# Variants of a minibinder against F-box protein 36

The target was F-box protein 36, from Euteleostomi.

Target sequence: MASLLKETLFQTSAQAPAPSKDFFQFAVTKSEVIWRWWKISLRSEFRKTKPGELRENHTDFLDDASLHVQIGVVFGSNILDYSRRLCQGQFDFLERLPDYLLLYIFSFLDLEDIARLSQTSHRLKKLCSSNDLWELIVETSCDTITPEMRALAHEVGWKQFFFTNKLQLQVQLRRRREKQLVLPEEPRL

Starting binder sequence: SRRLLEKHIAKFIVVYVKSIEGELTLEEHKRELSKLYRILKEADPESAEEAKKGYEDAIASGSVIKLSGALVEILVYLIEILASM

Computed backbone of the complex, before any changes:
């Protein structure tokens, strides 16, 4: 199976700004930054030569002001800033995981930790408040969920259902049964 | 067991978030990374042998950058083990 976090975390390529025709590749791996270039001449036949290549570990890259300038010129400041964050250990690791796996893992967290995760990004905020997560939390913490309990959870939302205490739950289930017994004013016969 | 591994992974995802938010001291980084490496070694000794050099280099370095990187590497191994179970 392919790894969930590939060796190459980020890769891009572009031609230098005019009038240069030089071509550049920039990659950040788990351990290194890789900078490659091809010198392109308008007049000379480019012989079969290997690209120039510079490899640096993440620490050396963070101190390489010359390379930062080159990256900023070719790829812009947003890509440079993103690359520096990756080299600082600020991987977007959670953003690379699929929703189903995040929801599954999050279902085992304490409520304080779920609240912390909800503050890290818009995607995580959405996942931490989702019915899918709170249904999974209820299913892993309760021995039995009756059809009546499921119907109530669908009506009020699974998060609110989870925070309903036992006494309130019995009151709400009783009210729901009483509603069902009274409601056949519509003739079905 | 699968359930114990699930709880470890969930706990260490929170540790990872604290690490990237700058909420861990250098000594807290080392302690959490050491715990995570032991979990990997118990779960899959072959993966732990592959990760050993990076783990030892990170512990010795005194570098938050290297400690955070090693944490991610080991978490990836554990998640892949979980997915294969």

Every structure and binding effect described here was predicted by computation, and none was measured.

(1) V14→L/E80→D was a poorer predicted binder than the starting design, which remained the parent. On binder helix 1, V14 had rested against target L109 and D113; the longer leucine kept D113 but traded L109 for R116 and L117. On helix 4, E80 had lacked a stable partner, whereas aspartate met target M1. The new contacts did not explain the loss, and neither change was tested alone.

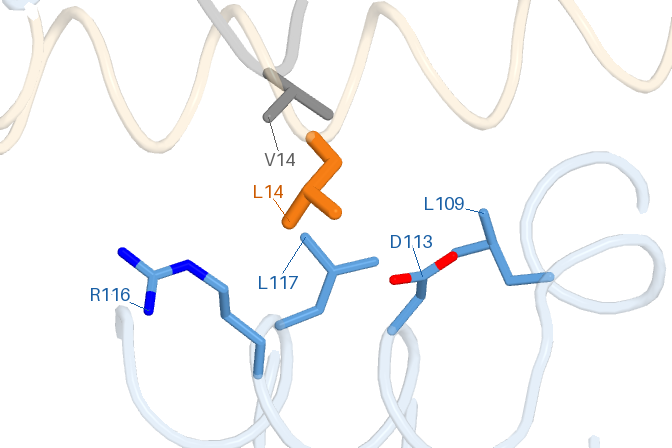
V14→L, with the old side chain in gray, the new one in orange, and target L109, D113, R116 and L117 in blue. Dashes in these pictures mark polar contacts in a single prediction; the text counts only contacts that most of the models share.

(2) I20→L gave a predicted gain and became the parent. The helix 1 isoleucine had lain against target Q90, while the leucine made no consistent target contact in this model. Nearby, binder V17 gained a contact with target T120. Leucine generally suits a helix better than β-branched isoleucine, so the benefit may have come indirectly, from how this segment settled against the target.

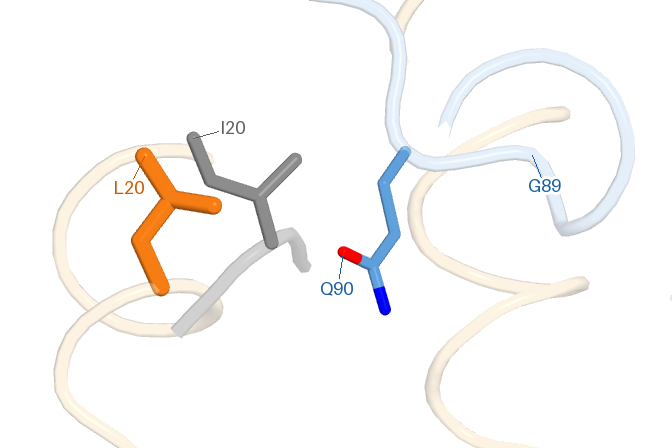
I20→L with target G89 and Q90.

(3) Y16→M was predicted to destabilize the complex severely and was dropped. In the parent, this helix 1 tyrosine hydrogen-bonded to the backbone of target F91 and packed against target F93 and L94. The variant could not be placed reliably on the target. Methionine is hydrophobic but has neither a ring nor a hydroxyl, which suggested that the site needed more than a nonpolar side chain.

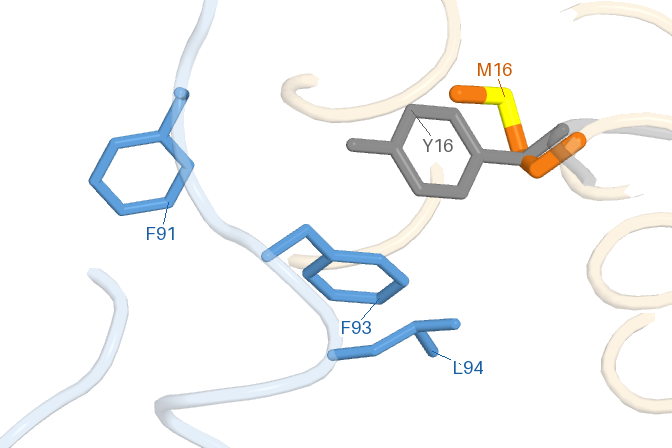
Y16→M, superimposed on the parent's pose, with target F91, F93 and L94.

(4) With E6→K/E80→R, the modelled interaction became much weaker, and the parent was kept. E6, on helix 1, had hydrogen-bonded to target Y104 and lain against both that ring and target F108, while binder E80 touched target L5. No dependable binding geometry emerged after the two charge reversals. A long, positive side chain may have been unsuitable at either site, but their effects could not be separated.

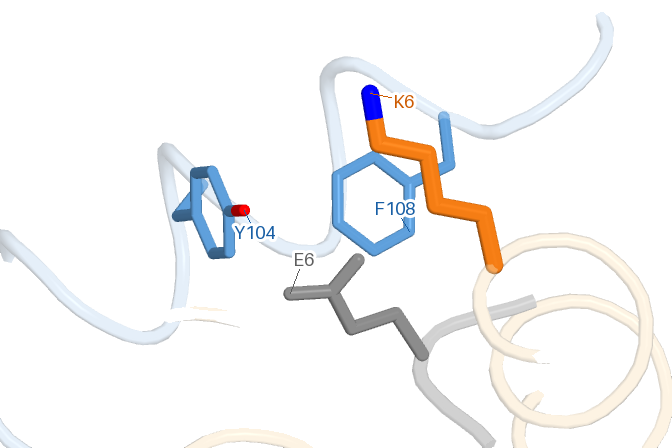
E6→K with target Y104 and F108.

(5) E6→R/K18→G produced a large predicted loss and was discarded. Binder E6 had sat against target Y104 and F108, and K18, further along helix 1, against target R116 despite their like charges. The new complex was too uncertain to assign contacts. A second poor result with a cation at position 6 was suggestive, although glycine could also have contributed by removing packing and loosening the helix.

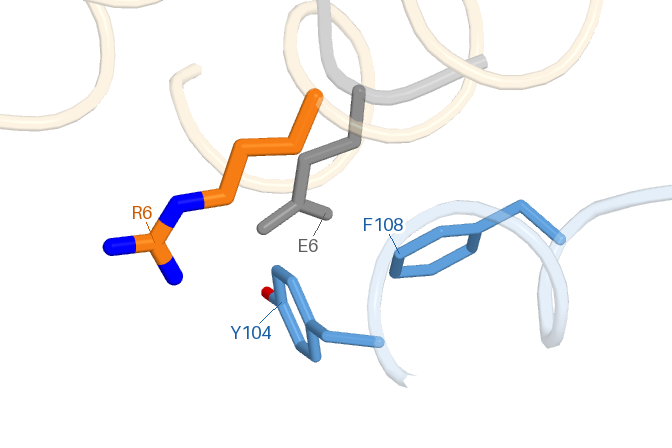
E6→R, overlaid on the parent's pose, with target Y104 and F108.

(6) Y77→I weakened the modelled interaction and was not retained. Neither side chain at this helix 4 position engaged the target consistently, although binder I13 lost its contact with target F93. The local contacts did not explain the result; an effect on the binder's own helix packing was one possibility.

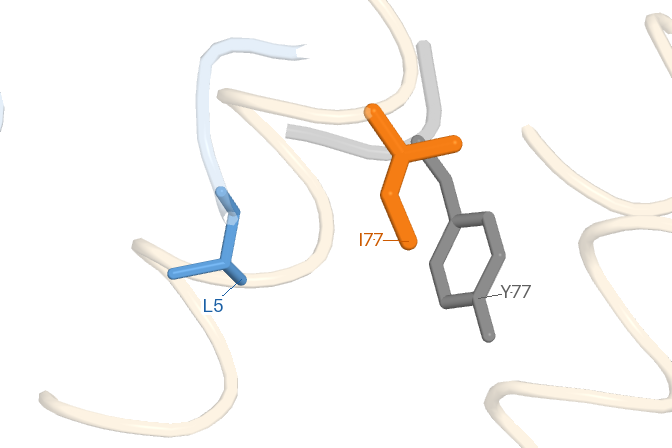
Y77→I with target L5.

(7) K18→G/Y77→F was a poorer predicted binder, so the parent stood. Glycine ended the like-charge pairing with target R116 but also the packing against it, and binder E23 lost its salt bridge to that arginine. Position 77 still had no regular target partner. Other contacts were rearranged: binder R2 gained a hydrogen bond to target Y104, for example, while binder I13 parted from target F93. Any relief of repulsion was apparently outweighed, though neither change could be blamed alone.

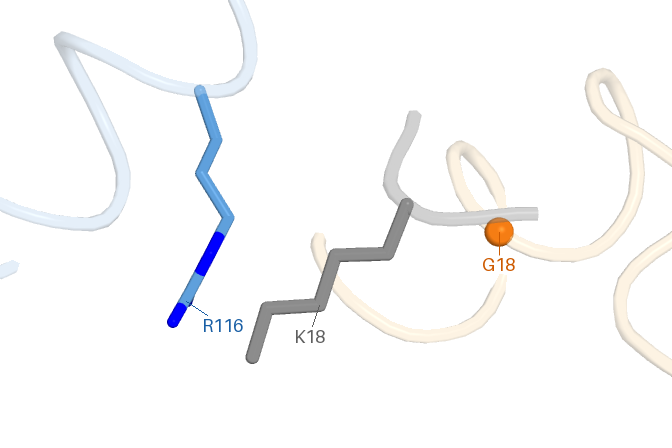
K18→G with target R116.

(8) A10→V/K11→R was predicted to destabilize the complex greatly and was set aside. On helix 1, the methyl group of A10 had fitted against target I105 and L109, while K11 only grazed L109. The variant had no trustworthy placement. Crowding by the branched valine where the helix closely approached the target was a plausible cause, but a contribution from arginine was not excluded.

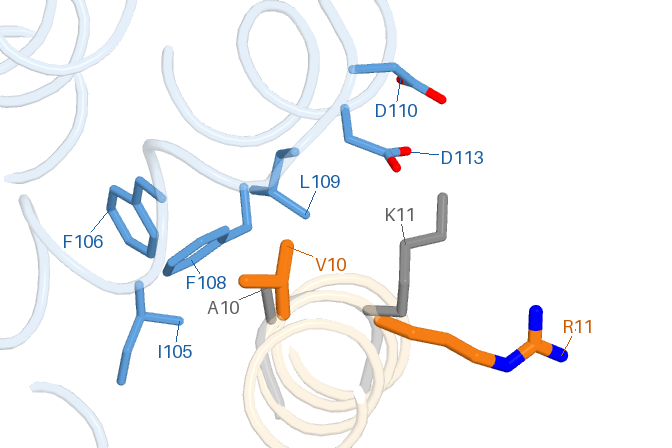
A10→V/K11→R, placed on the parent's pose, with target I105, F106, F108, L109, D110 and D113.

(9) V72→W/V76→I led to a predicted loss and was not carried forward. On helix 4, V72 had contacted target F91 and F93, and V76 target L4, L5 and F93. Tryptophan kept F93 and reached target L94 and L97, but isoleucine merely brushed L97. Binder I13, Y16 and L75 all lost their packing against F93, suggesting that the added bulk disrupted the hydrophobic cluster around that ring.

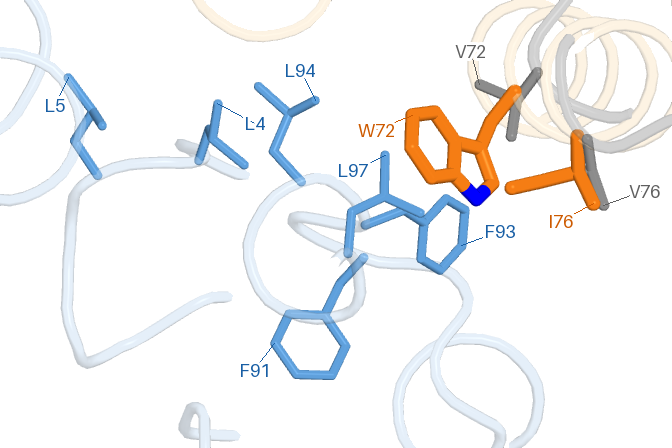
V72→W/V76→I with target L4, L5, F91, F93, L94 and L97.

(10) I13→M/L75→R was a much poorer predicted binder and left the parent in place. Binder I13 on helix 1 and L75 on helix 4 had both met target F93, with I13 also touching target I105. Modelling gave no convincing arrangement for the variant. Placing a charge in this nonpolar cluster was probably costly, and the more flexible methionine may have added to the penalty.

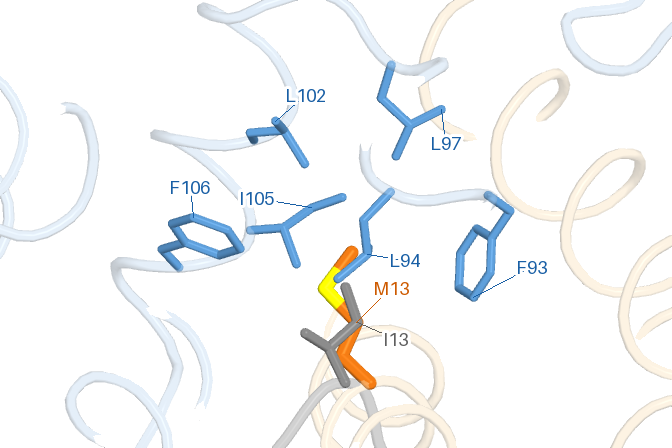
I13→M with target F93, L94, L97, L102, I105 and F106.

(11) R2→K/I9→F left predicted binding essentially unchanged, and the parent was retained. At the start of helix 1, lysine gave up the marginal contact of R2 with target Y104. Phenylalanine packed against target I105, which I9 had only skimmed in the parent. Binder K7 and V72 also picked up target F108 and L4, respectively. Position 9 thus appeared to have room for a ring, but the extra contacts brought no net benefit.

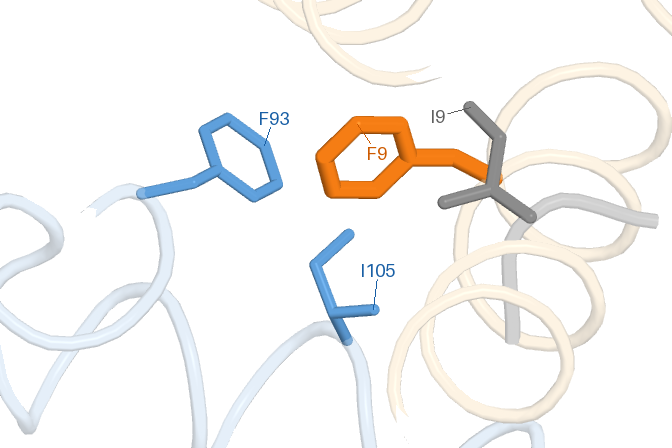
I9→F with target F93 and I105.

(12) Y16→T caused a large predicted loss and was rejected. The tyrosine had supplied a hydrogen bond to the target F91 backbone and packing against target F93 and L94; with threonine, the binder's position could not be established. Threonine also carries a hydroxyl, but its short, branched side chain probably could neither span the same distance nor cover the same hydrophobic surface.

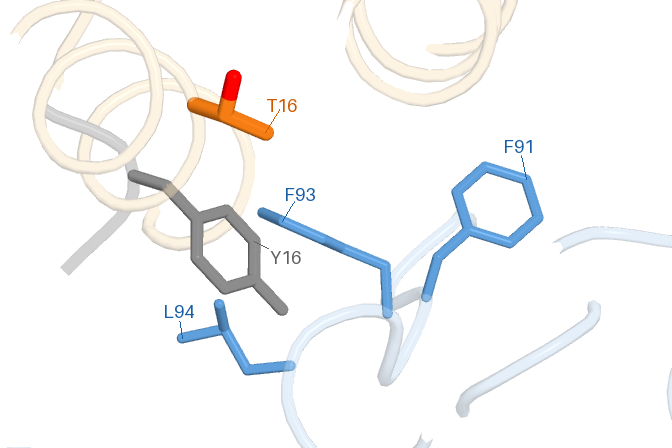
Y16→T with target F91, F93 and L94.

(13) R2→I/E6→A was predicted to stabilize the complex greatly and became the parent. Isoleucine lay against target Y104, which arginine had scarcely reached. Alanine kept the contacts of E6 with target Y104 and F108 without its hydrogen bond, so that bond was dispensable here. Elsewhere, the additions included binder V17 packing and an E21 salt bridge with target R116, while the losses included the contact of binder L75 with target F93. The aromatic patch seemed to prefer nonpolar partners to charged ones, although the credit belonged to the two changes jointly.

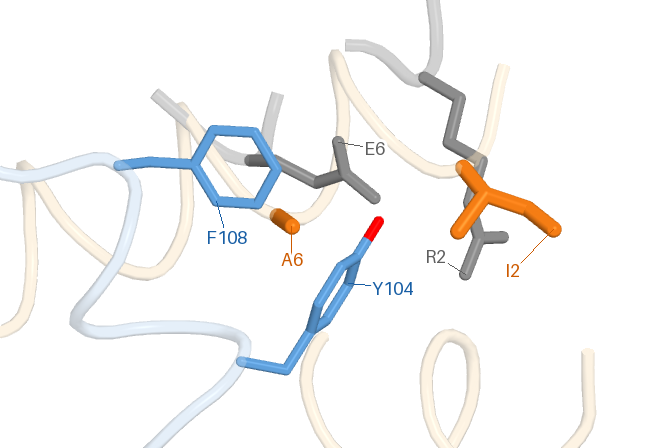
R2→I/E6→A with target Y104 and F108.

(14) Y16→L made the modelled interaction weaker and was not adopted. Leucine preserved packing against target F93 but could not hydrogen-bond to the target F91 backbone. The binder shifted, and its I13, V72 and E73 lost contact with target F93, F91 and L5, respectively. Together with the methionine and threonine results on the earlier parent, this suggested that tyrosine's ring and distal hydroxyl helped to position the binder.

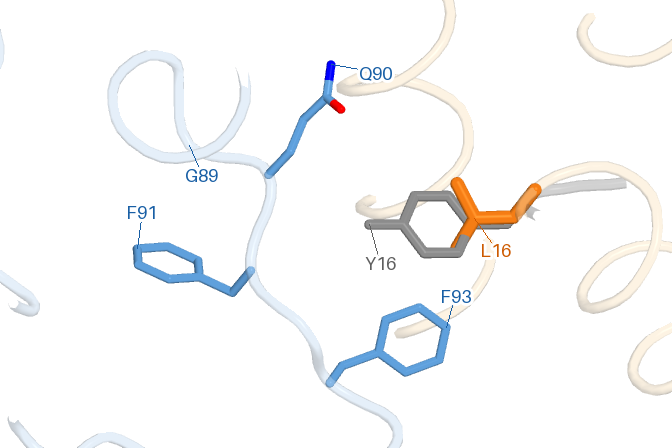
Y16→L with target G89, Q90, F91 and F93.

(15) K7→T/A10→L was a far poorer predicted binder, and the parent was unchanged. On helix 1, K7 had leaned on target F108 and A10 on target I105 and L109. No credible complex was obtained for the variant. As in variant 8, a larger residue at position 10 may have obstructed close approach, although the shorter, less helix-favoring threonine was also a possible cause.

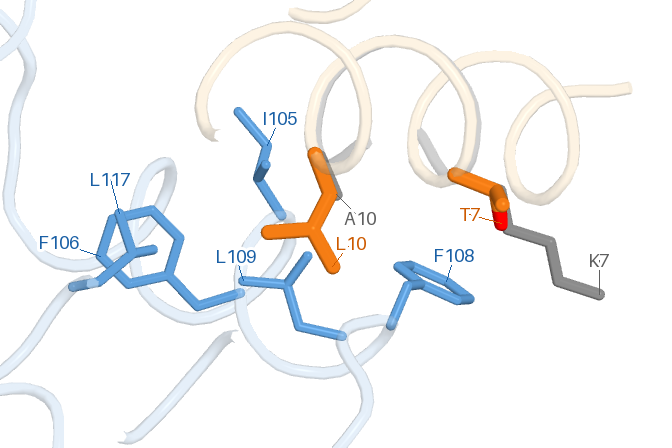
K7→T/A10→L, superimposed on the parent's pose, with target I105, F106, F108, L109 and L117.

(16) I2→V/E73→R was predicted to be roughly neutral and was not kept. Valine maintained the nonpolar contact with target Y104. On helix 4, E73 had touched target L5 and formed a salt bridge with target K30; arginine instead hydrogen-bonded to target H58 and the C87 backbone. Binder L20 lost a contact with target Q90 that it made in this parent. One set of polar interactions may simply have compensated for the other.

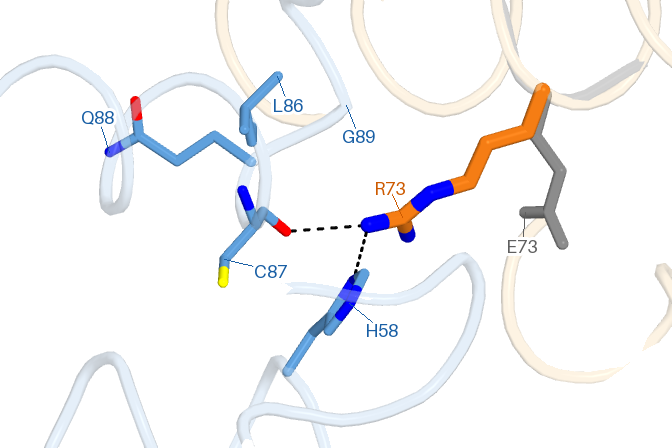
E73→R, with the parent laid onto the variant's pose, beside target H58, L86, C87, Q88 and G89.

(17) A10→V/I65→S resulted in a predicted loss, leaving the parent as it was. Valine kept alanine's contact with target L109 but exchanged I105 for F106 and L117. On helix 4, I65 had packed against target Q88, whereas serine made only glancing contact with C87, Q88 and G89. Binder I2 and A6 both left target Y104, while binder K7 gained a salt bridge with target D113. Valine could therefore be accommodated, but perhaps only by displacing the start of helix 1; the reduced packing at position 65 may also have mattered.

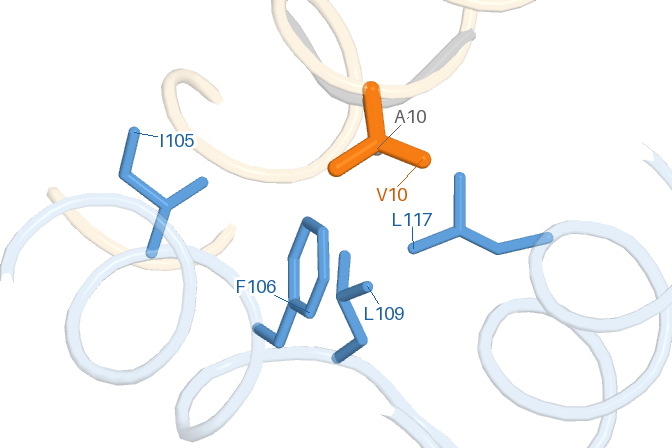
A10→V, with the parent laid onto the variant's pose, beside target I105, F106, L109 and L117.

(18) S68→R/G69→K strengthened the modelled interaction and was carried forward. Both small helix 4 residues had hardly reached target G89. Arginine packed against it and hydrogen-bonded to the target Q88 backbone. Lysine lay along target H58, C87 and G89, with hydrogen bonds to H58 and the C87 backbone. Binder I13 lost its contact with target F93. The long side chains probably helped by delivering hydrogen-bond donors to the end of a target helix, where backbone carbonyls are often free, though their separate contributions were unresolved.

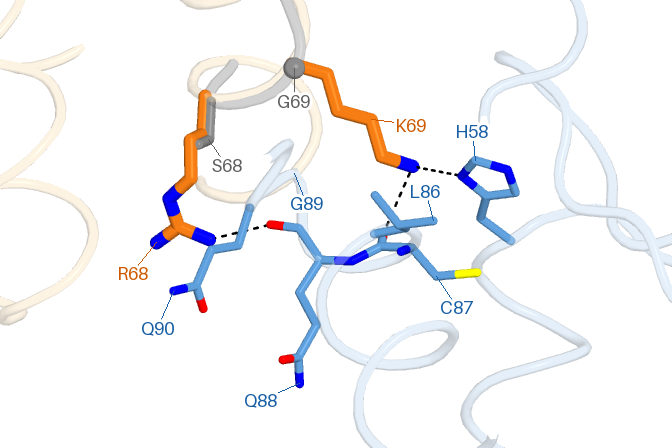
S68→R/G69→K with target H58, L86, C87, Q88, G89 and Q90.

Variant 18 was the best design of the series. It carried R2→I/E6→A/I20→L/S68→R/G69→K and was a far better predicted binder than the starting design, with a confidently modelled interface.

Final binder sequence: SIRLLAKHIAKFIVVYVKSLEGELTLEEHKRELSKLYRILKEADPESAEEAKKGYEDAIASGSVIKLRKALVEILVYLIEILASM

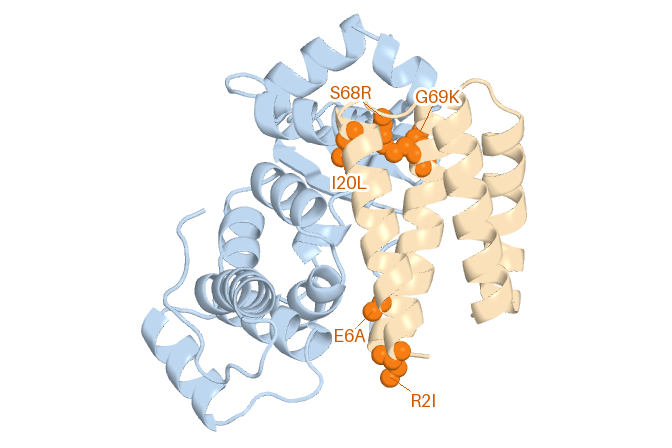
The final complex, with the target in pale blue, the binder in pale orange, and side chains that differ from the start as orange spheres.

Overall, the predictions favored a binder that presented a closely fitted hydrophobic face on helices 1 and 4, bordered by polar contacts. On helix 1, they favored isoleucine or valine at position 2 with alanine at 6 against target Y104 and F108, and alanine at 10 against target I105 and L109. Tyrosine at 16, which packed against target F93 and bonded to the F91 backbone, outperformed every replacement tried. Binder I9, I13, V14 and V17 completed the nonpolar face, leucine was preferred to isoleucine at 20, and the acidic E21 and E23 paired with target R116.

On helix 4, the predictions favored keeping valines at 72 and 76 around target F93 and isoleucine at 65 against target Q88, with long hydrogen-bond donors at 68 and 69 facing target H58 and the C87 and Q88 backbone. They disfavored replacing binder Y77 with isoleucine, despite its lack of a stable target contact. They also disfavored variants with a positive charge at binder position 6 or 75, a larger residue at 10 or 14, glycine at 18, or added bulk at 72 and 76, although each of these cautions rested on changes made in pairs.